The target is the barrier-to-autointegration factor-like protein of Cololabis saira.

Target sequence: MADDTKKHRAFVAELMWSKPVTALPGIGEKKLGKNLRTQGFTRASAVLGHFVQMGRDPEKFKKWLKDDIRAKIHQADLCTRALVEWCDAFL

Starting nanobody, numbered sequentially along its chain: QVQLQESGGGLVQAGGSLRLSCAGSGRTDIILIMAWFRQAPGKEREFVSSINLDNDKTVYRDSVKGRFTIARDNAANAVYLQMNSLKPEDTAVYYCAAQIRRTFESYWGQGTQVTVSS

Structure prediction before any mutation:
Amino acid sequence: MADDTKKHRAFVAELMWSKPVTALPGIGEKKLGKNLRTQGFTRASAVLGHFVQMGRDPEKFKKWLKDDIRAKIHQADLCTRALVEWCDAFL
Amino acid sequence: QVQLQESGGGLVQAGGSLRLSCAGSGRTDIILIMAWFRQAPGKEREFVSSINLDNDKTVYRDSVKGRFTIARDNAANAVYLQMNSLKPEDTAVYYCAAQIRRTFESYWGQGTQVTVSS
Repeated sequence: MADDTKKHRAFVAELMWSKPVTALPGIGEKKLGKNLRTQGFTRASAVLGHFVQMGRDPEKFKKWLKDDIRAKIHQADLCTRALVEWCDAFL
Repeated sequence: QVQLQESGGGLVQAGGSLRLSCAGSGRTDIILIMAWFRQAPGKEREFVSSINLDNDKTVYRDSVKGRFTIARDNAANAVYLQMNSLKPEDTAVYYCAAQIRRTFESYWGQGTQVTVSS
């Protein structure tokens, strides 16, 4: 809980240039980070690009995370909320 | 595809001001966001400020809010960083960066030194 809150604030506060996918809230190194890298997403910015390509649609993006990346509902929600807030702040 | 060149760095006393400039060349039409980062010796590169070139939306790290202003130059794909009320802790190499549309791939300049003396 507290760690997820700190991770969220850190993520949305700045540009994510070279940050790894594990900087995304809800994305850990062992499962989801590995799955994202296997799908060709090594940096958080690539995941952002995919979110934007999907029209910044939270429901489409959450479905992709759950179906293709194998995120649990809570993990997909954490990641999607962070990307929405980041986009609101920087785009 | 994008080249960035910083200028304007130098030595200034605490409380002083400097203006950094960054000019883009190459495929500048694909740039969405221009930003400033900085890196002090032995520390990691840190975000300072950004501007979205489509809507002029700006973001600042908390420690520079009210002292630094990022703005675009109307003459080109160029931005500047006006740095006022400078402190010794602002001493760093300042890097210009560009993030391109769709992929959010990043391009970096070479950096310009800012040194703030007590």

Every structure and binding outcome here is a computational prediction, not a measurement.

Q: Binder Ala98 and Ser106 lie against target Trp17, the former only lightly, and Arg102 grazes target Gly49. What follows from changing Ala98 to Tyr, Arg102 to Asp and Ser106 to Val, all in CDR3?

A: Computed binding goes down. Tyr98 and Val106 keep similar contacts, while Asp102 makes no lasting one. Binder Phe104 leaves Gly49 and binder Ile33 shifts from target Leu15 to Trp17, suggesting a disturbed fit.

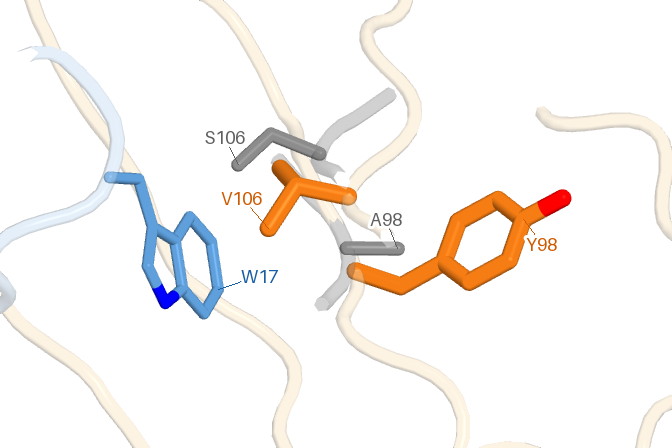
Ser106 to Val and Ala98 to Tyr beside target Trp17, with old side chains gray, new ones orange and target residues blue. These views use one predicted model apiece and draw its polar contacts as dashes; the discussion ignores those that don't recur across predictions.

Q: Binder Leu32 brushes target Leu91, Ser50 brushes target Leu15 and Phe90, and Asn52 hydrogen-bonds to Phe90's backbone. How do Leu32 to Gln, Ser50 to Thr and Asn52 to Ser fare?

A: The modelled interaction gets much weaker. Gln32 packs on Leu91, Thr50 packs on Phe90 and Ser52 retains the hydrogen bond, so the contacts leave the drop unexplained.

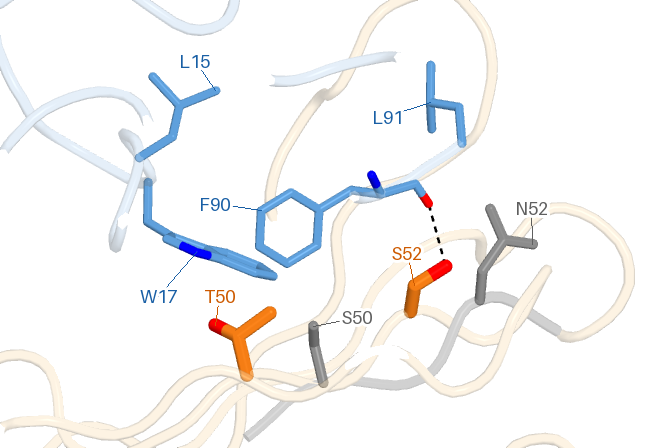
Ser50 to Thr and Asn52 to Ser near target Leu15 and Phe90.

Q: In CDR3, Thr103 skims target Ser45, and Phe104 covers target Leu48, Gly49, Val52 and Leu91. What about Thr103 to Leu with Phe104 to Trp?

A: This is a poorer predicted binder. Leu103 reaches Val52, but Trp104 keeps only Gly49. The larger ring may fit this mostly helical, nonpolar patch less well.

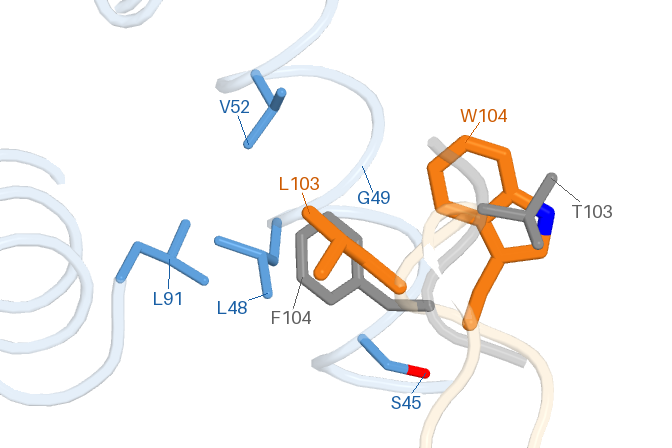
Phe104 to Trp and Thr103 to Leu beside target Leu48, Gly49 and Val52.

Q: Binder Leu32 grazes target Leu91, while Lys57 in CDR2 hydrogen-bonds to target Asp88's backbone and rests on Phe90 and Leu91. What do Leu32 to Phe and Lys57 to Arg do?

A: They are predicted to impair binding greatly. Phe32 packs on Leu91. Arg57 bonds to the backbones of Asp88 and target Ala89 but leaves Phe90 and Leu91, so extra hydrogen bonding may not repay lost packing.

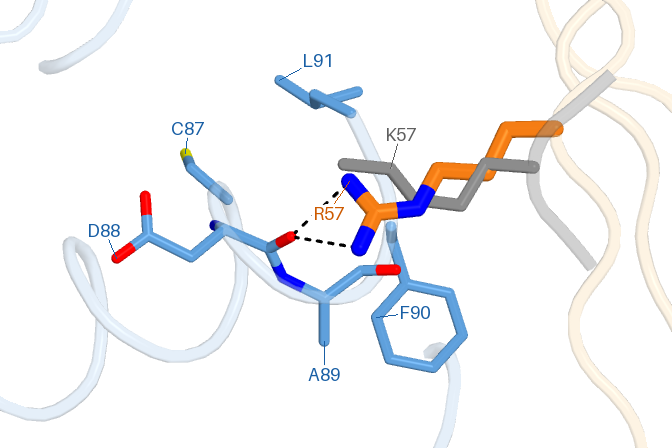
Lys57 to Arg beside target Asp88, Ala89 and Phe90.

Q: Binder Ile33 in CDR1 packs on target Leu15; in CDR3, Ala97 meets target Trp17 and Arg102 grazes target Gly49. What comes of Ile33 to Leu, Ala97 to Tyr and Arg102 to His?

A: The combination is predicted to be beneficial and becomes the parent sequence. Leu33 moves to target Leu91, Tyr97 spans Leu15 and Trp17, and His102 still grazes Gly49. The aromatic ring plausibly covers this hydrophobic loop better than a methyl group, though no replacement is isolated.

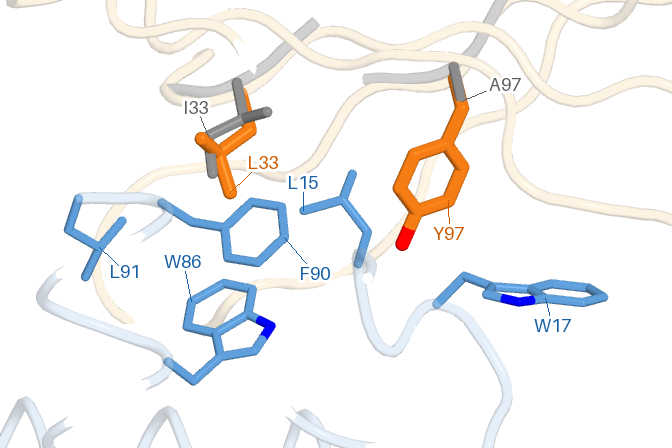
Ile33 to Leu and Ala97 to Tyr near target Leu15, Trp17 and Leu91.

Q: Binder Lys57 holds target Asp88, Phe90 and Leu91, Gln99 skims target Leu15, Trp17 and Ser45, and Phe104 covers the target's Leu48 patch. What happens with Lys57 to Leu, Gln99 to Thr and Phe104 to Leu?

A: Computed binding goes down sharply. Leu57 keeps only Phe90, Thr99 just brushes Trp17, and Leu104 keeps only Leu48. Leucine's side chain cannot hydrogen-bond, and binder Asn52 loses its bond too, so both polar anchoring and packing probably suffer.

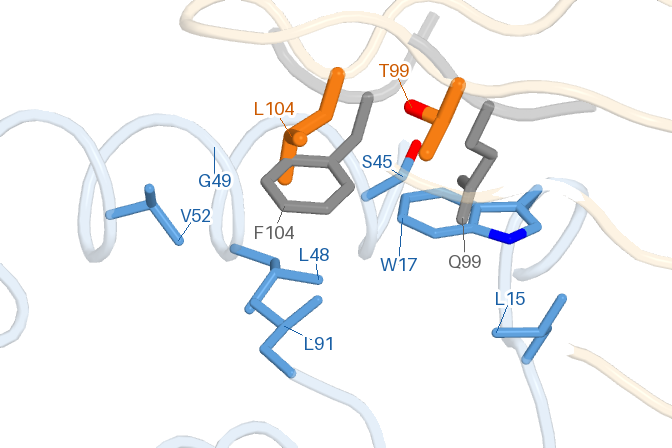
Phe104 to Leu and Gln99 to Thr near target Trp17 and Leu48.

Q: Binder Ser50 sits on target Leu15, Val59 on target Phe90, and Tyr97 on Leu15 and Trp17. How do Ser50 to Leu, Val59 to Phe and Tyr97 to Val compare?

A: The design is a far poorer predicted binder. Leu50 adds Phe90 and Phe59 adds target Ala89, but Val97 loses steady contact and binder Lys57 loses its hydrogen bond. Added bulk around CDR2 apparently cannot offset these losses.

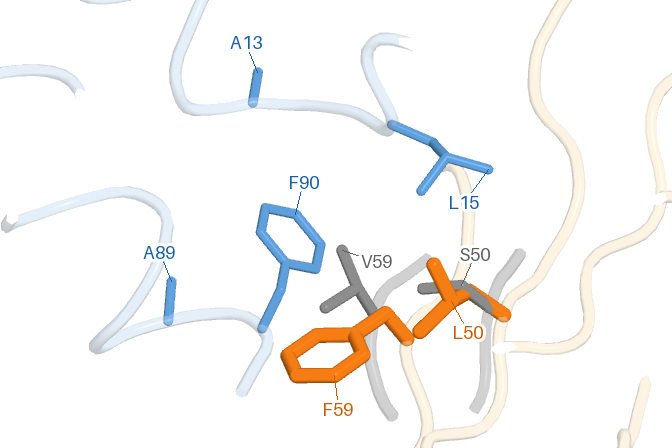
Val59 to Phe and Ser50 to Leu near target Leu15, Ala89 and Phe90.

Q: Binder Leu33 packs on target Leu91, Asn55 bonds to its backbone, and Tyr97 covers target Leu15 and Trp17. What about Leu33 to Ile, Asn55 to Asp and Tyr97 to Arg?

A: They are predicted to be strongly deleterious, and no reliable complex emerges. Arginine may put charge against a hydrophobic loop, and aspartate cannot donate a hydrogen bond as asparagine does.

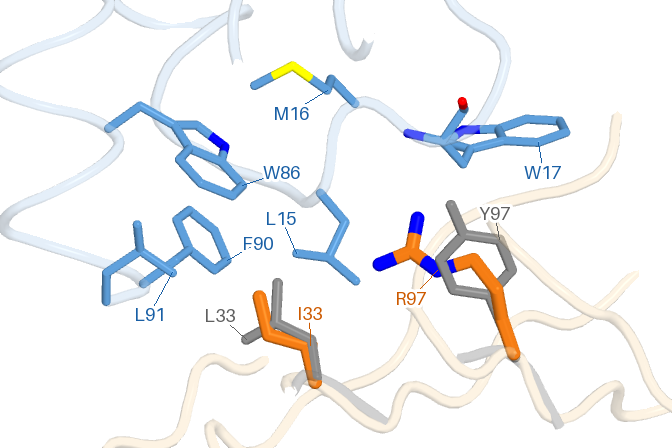
Tyr97 to Arg and Leu33 to Ile, laid onto the parent's pose near target Leu15, Trp17 and Leu91.

Q: Binder Ala35 grazes target Leu15, Lys57 bonds to target Asp88, and Phe104 covers the target's Leu48 patch. What results from Ala35 to Leu, Lys57 to Trp and Phe104 to His?

A: The modelled interaction gets far weaker, with no trustworthy pose. Crowding at 35 or 57, or a more polar ring at 104, could be responsible.

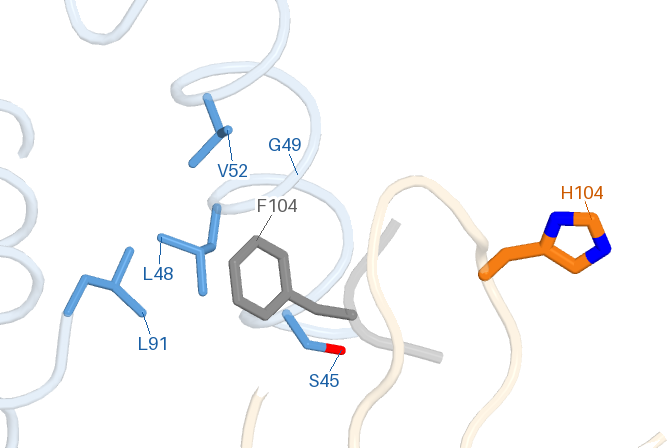
Phe104 to His, laid onto the parent's pose beside target Leu48, Gly49 and Val52.

Q: Binder Ser50 rests on target Leu15, and Gln99 skims target Leu15, Trp17 and Ser45. How does the parent take Ser50 to Asn and Gln99 to Leu?

A: Computed binding goes down steeply. Asn50 switches to target Phe90, Leu99 has no stable contact, and binder Leu33 and Phe104 both release target Leu91. Position 50 may have little room to grow.

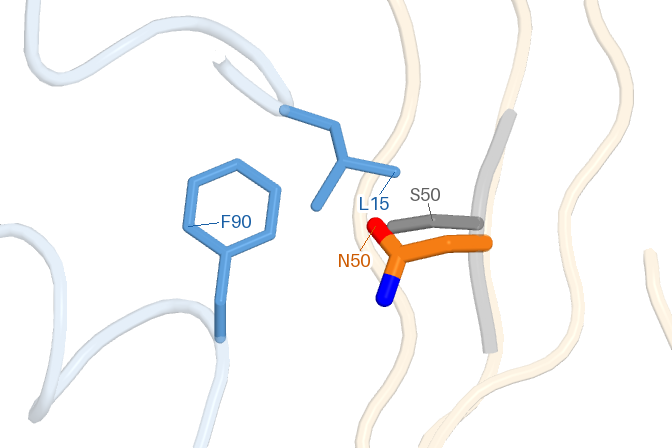
Ser50 to Asn near target Leu15 and Phe90.

Q: Binder Leu33 packs on target Leu91, and Gln99 skims target Leu15, Trp17 and Ser45. What do Leu33 to Tyr and Gln99 to Met bring?

A: They are predicted to impair binding severely. Tyr33 nestles among target Leu15, Trp86, Phe90 and Leu91, Met99 brushes target Met16 and Trp17, and binder Phe104 leaves Leu91. The packing looks broader, but burying a hydroxyl there may be costly.

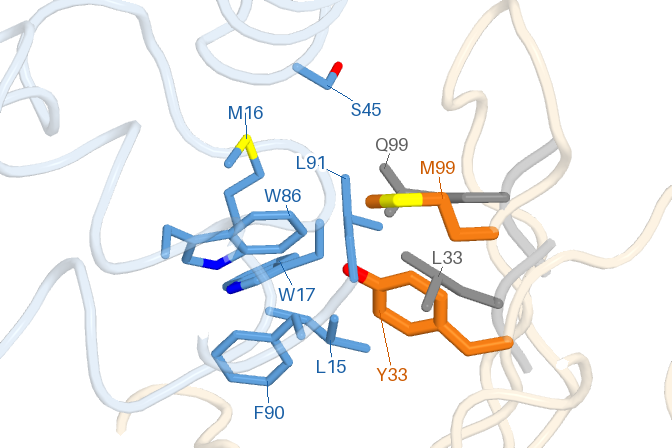
Leu33 to Tyr and Gln99 to Met near target Leu15, Trp17, Trp86 and Phe90.

Q: Binder Ser50 lies on target Leu15, and Asn52 bonds to target Phe90's backbone. What about Ser50 to Lys with Asn52 to Ala?

A: This is a much poorer predicted binder, without a dependable pose. Alanine cannot make the side-chain hydrogen bond, and lysine probably brings a long, charged chain into nonpolar surroundings.

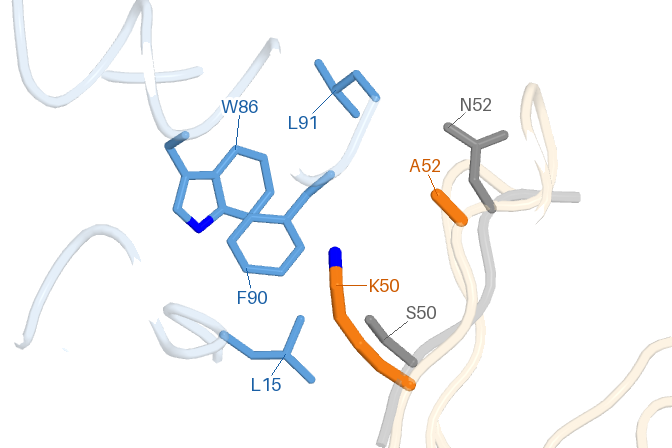
Ser50 to Lys and Asn52 to Ala near target Leu15 and Phe90.

Q: Binder Leu33 touches target Leu91, and Val59 touches target Phe90. What is the effect of Leu33 to Val and Val59 to Ile?

A: The modelled interaction gets much weaker. Ile59 stays on Phe90, while Val33 trades Leu91 for target Leu15. Valine may be too short to fill the space between them.

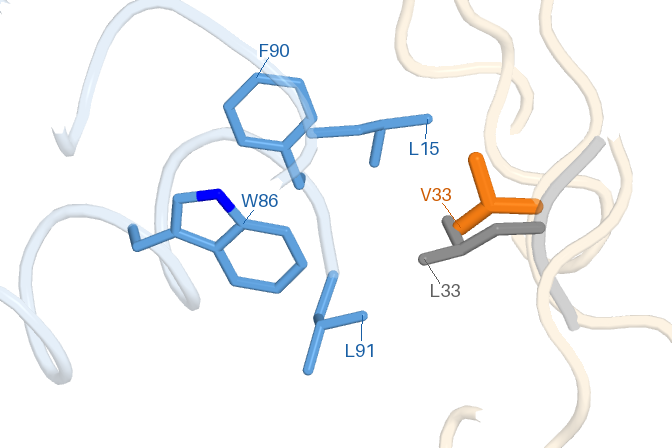
Leu33 to Val near target Leu15 and Leu91.

Q: Binder Lys57 holds target Asp88, Phe90 and Leu91, Tyr97 covers target Leu15 and Trp17, and Phe104 covers the target's Leu48 patch. How do Lys57 to Arg, Tyr97 to His and Phe104 to Leu fare?

A: They are predicted to be highly deleterious. Arg57 keeps only the Asp88 bond, His97 merely grazes the loop, and Leu104 retains only Leu48. Thinner packing at all these sites is the likely cause.

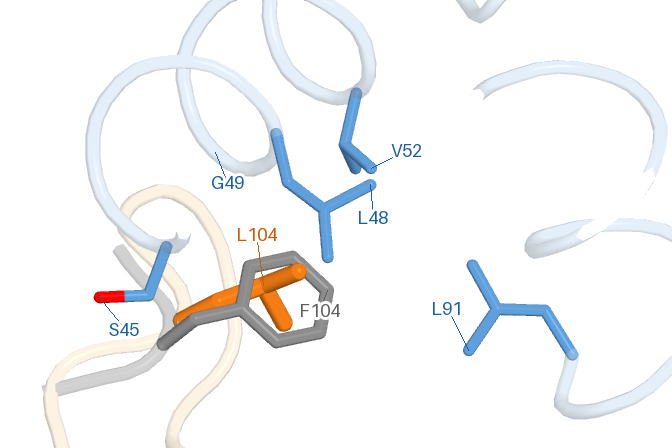
Phe104 to Leu beside target Leu48, Gly49 and Val52.

Q: Binder Leu33 rests on target Leu91, and Tyr97 on target Leu15 and Trp17. What follows from Leu33 to Tyr and Tyr97 to Trp?

A: Computed binding goes down a long way, and the pose becomes uncertain. The enlarged rings may compete for space around Leu15, and Tyr33 again brings its hydroxyl.

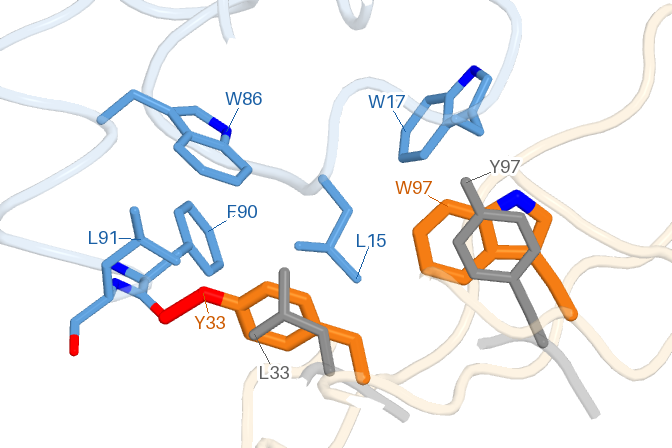
Leu33 to Tyr and Tyr97 to Trp near target Leu15, Trp17 and Leu91.

Q: Binder Asn55 bonds to target Leu91's backbone, His102 grazes target Gly49, and Phe104 covers the target's Leu48 patch and Leu91. What about Asn55 to Tyr, His102 to Ile and Phe104 to Tyr?

A: They are predicted to impair binding heavily. Tyr55 only brushes Leu91, Ile102 still grazes Gly49, and Tyr104 keeps the patch but not Leu91. Losing this hold on the target's last residue may explain the fall.

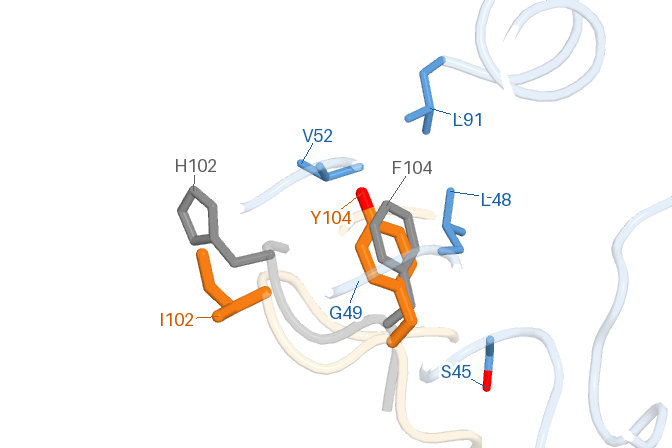
Phe104 to Tyr and His102 to Ile beside target Leu48, Gly49 and Val52.

Q: Binder Leu33 packs on target Leu91, and Gln99 skims target Leu15, Trp17 and Ser45. What do Leu33 to Phe and Gln99 to Met bring?

A: The modelled interaction gets stronger, and this design becomes the parent sequence. Phe33 packs among target Leu15, Trp86, Phe90 and Leu91, and Met99 brushes target Met16 and Trp17. Binder Ser106 gains a bond to Trp17's backbone, while binder Phe37 leaves Leu15 and Phe104 leaves Leu91. The earlier Tyr33 and Met99 design differs only by a hydroxyl, which suggests this pocket favors a wholly nonpolar ring.

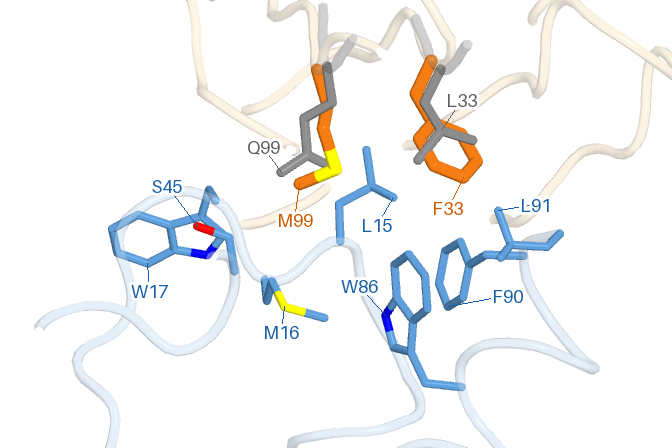
Leu33 to Phe and Gln99 to Met near target Leu15, Trp17, Trp86 and Phe90.

Q: Binder Met99 brushes target Met16 and Trp17, and Ser106 bonds to Trp17's backbone. What happens with Met99 to Gln and Ser106 to Asn?

A: Computed binding goes down. Gln99 grazes Trp17 and target Ser45, while Asn106 keeps the bond and adds packing on Trp17. The contacts offer no clear reason.

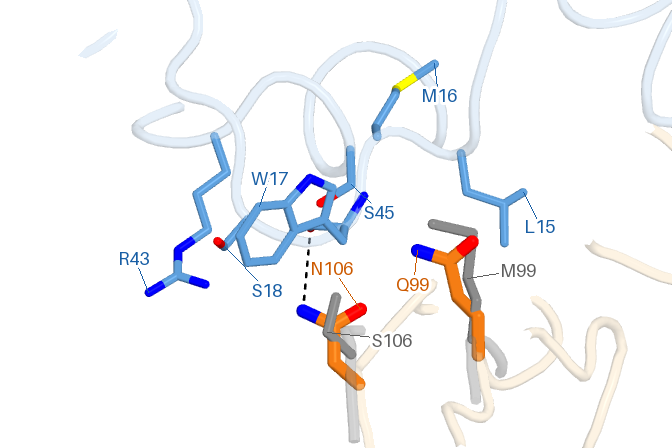
Ser106 to Asn and Met99 to Gln near target Met16, Trp17 and Ser45.

Q: Which design is the best predicted binder overall?

A: The one carrying Phe33, Tyr97, Met99 and His102, whose interface is modelled with confidence.

Final sequence: QVQLQESGGGLVQAGGSLRLSCAGSGRTDIILFMAWFRQAPGKEREFVSSINLDNDKTVYRDSVKGRFTIARDNAANAVYLQMNSLKPEDTAVYYCYAMIRHTFESYWGQGTQVTVSS

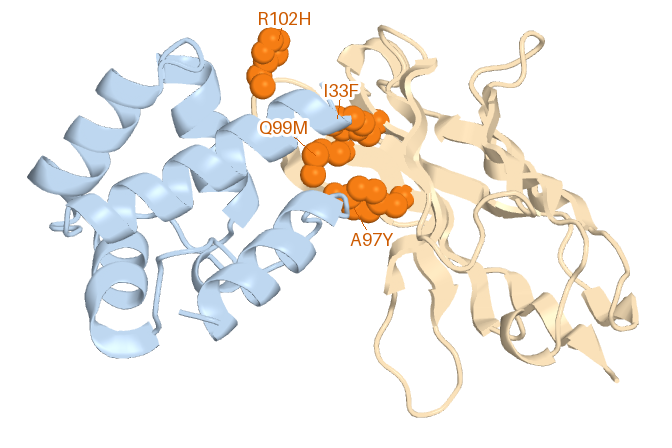
The whole final complex, with the target pale blue, the binder pale orange and side chains that differ from the start as orange spheres.

Q: What does this target want from a binder?

A: The predictions favor aromatic rings on its hydrophobic surfaces: binder Phe33 among target Leu15, Trp86, Phe90 and Leu91, Tyr97 across target Leu15 and Trp17, and Phe104 on target Leu48, Gly49 and Val52. The binder's framework residues Phe37 and Trp108 also cover Trp17.

They also favor polar side chains that grip the target's backbone, with binder Asn52, Asn55, Lys57 and Ser106 bonding to Phe90, Leu91, Asp88 and Trp17 respectively. Small Ser50 and Val59 complete the packing.

The clearest thing to avoid is a hydroxyl on the ring at binder position 33. Designs that enlarge 50 or 59, or replace Lys57, Tyr97 or Phe104, are also poorer predicted binders, although those replacements always come with others.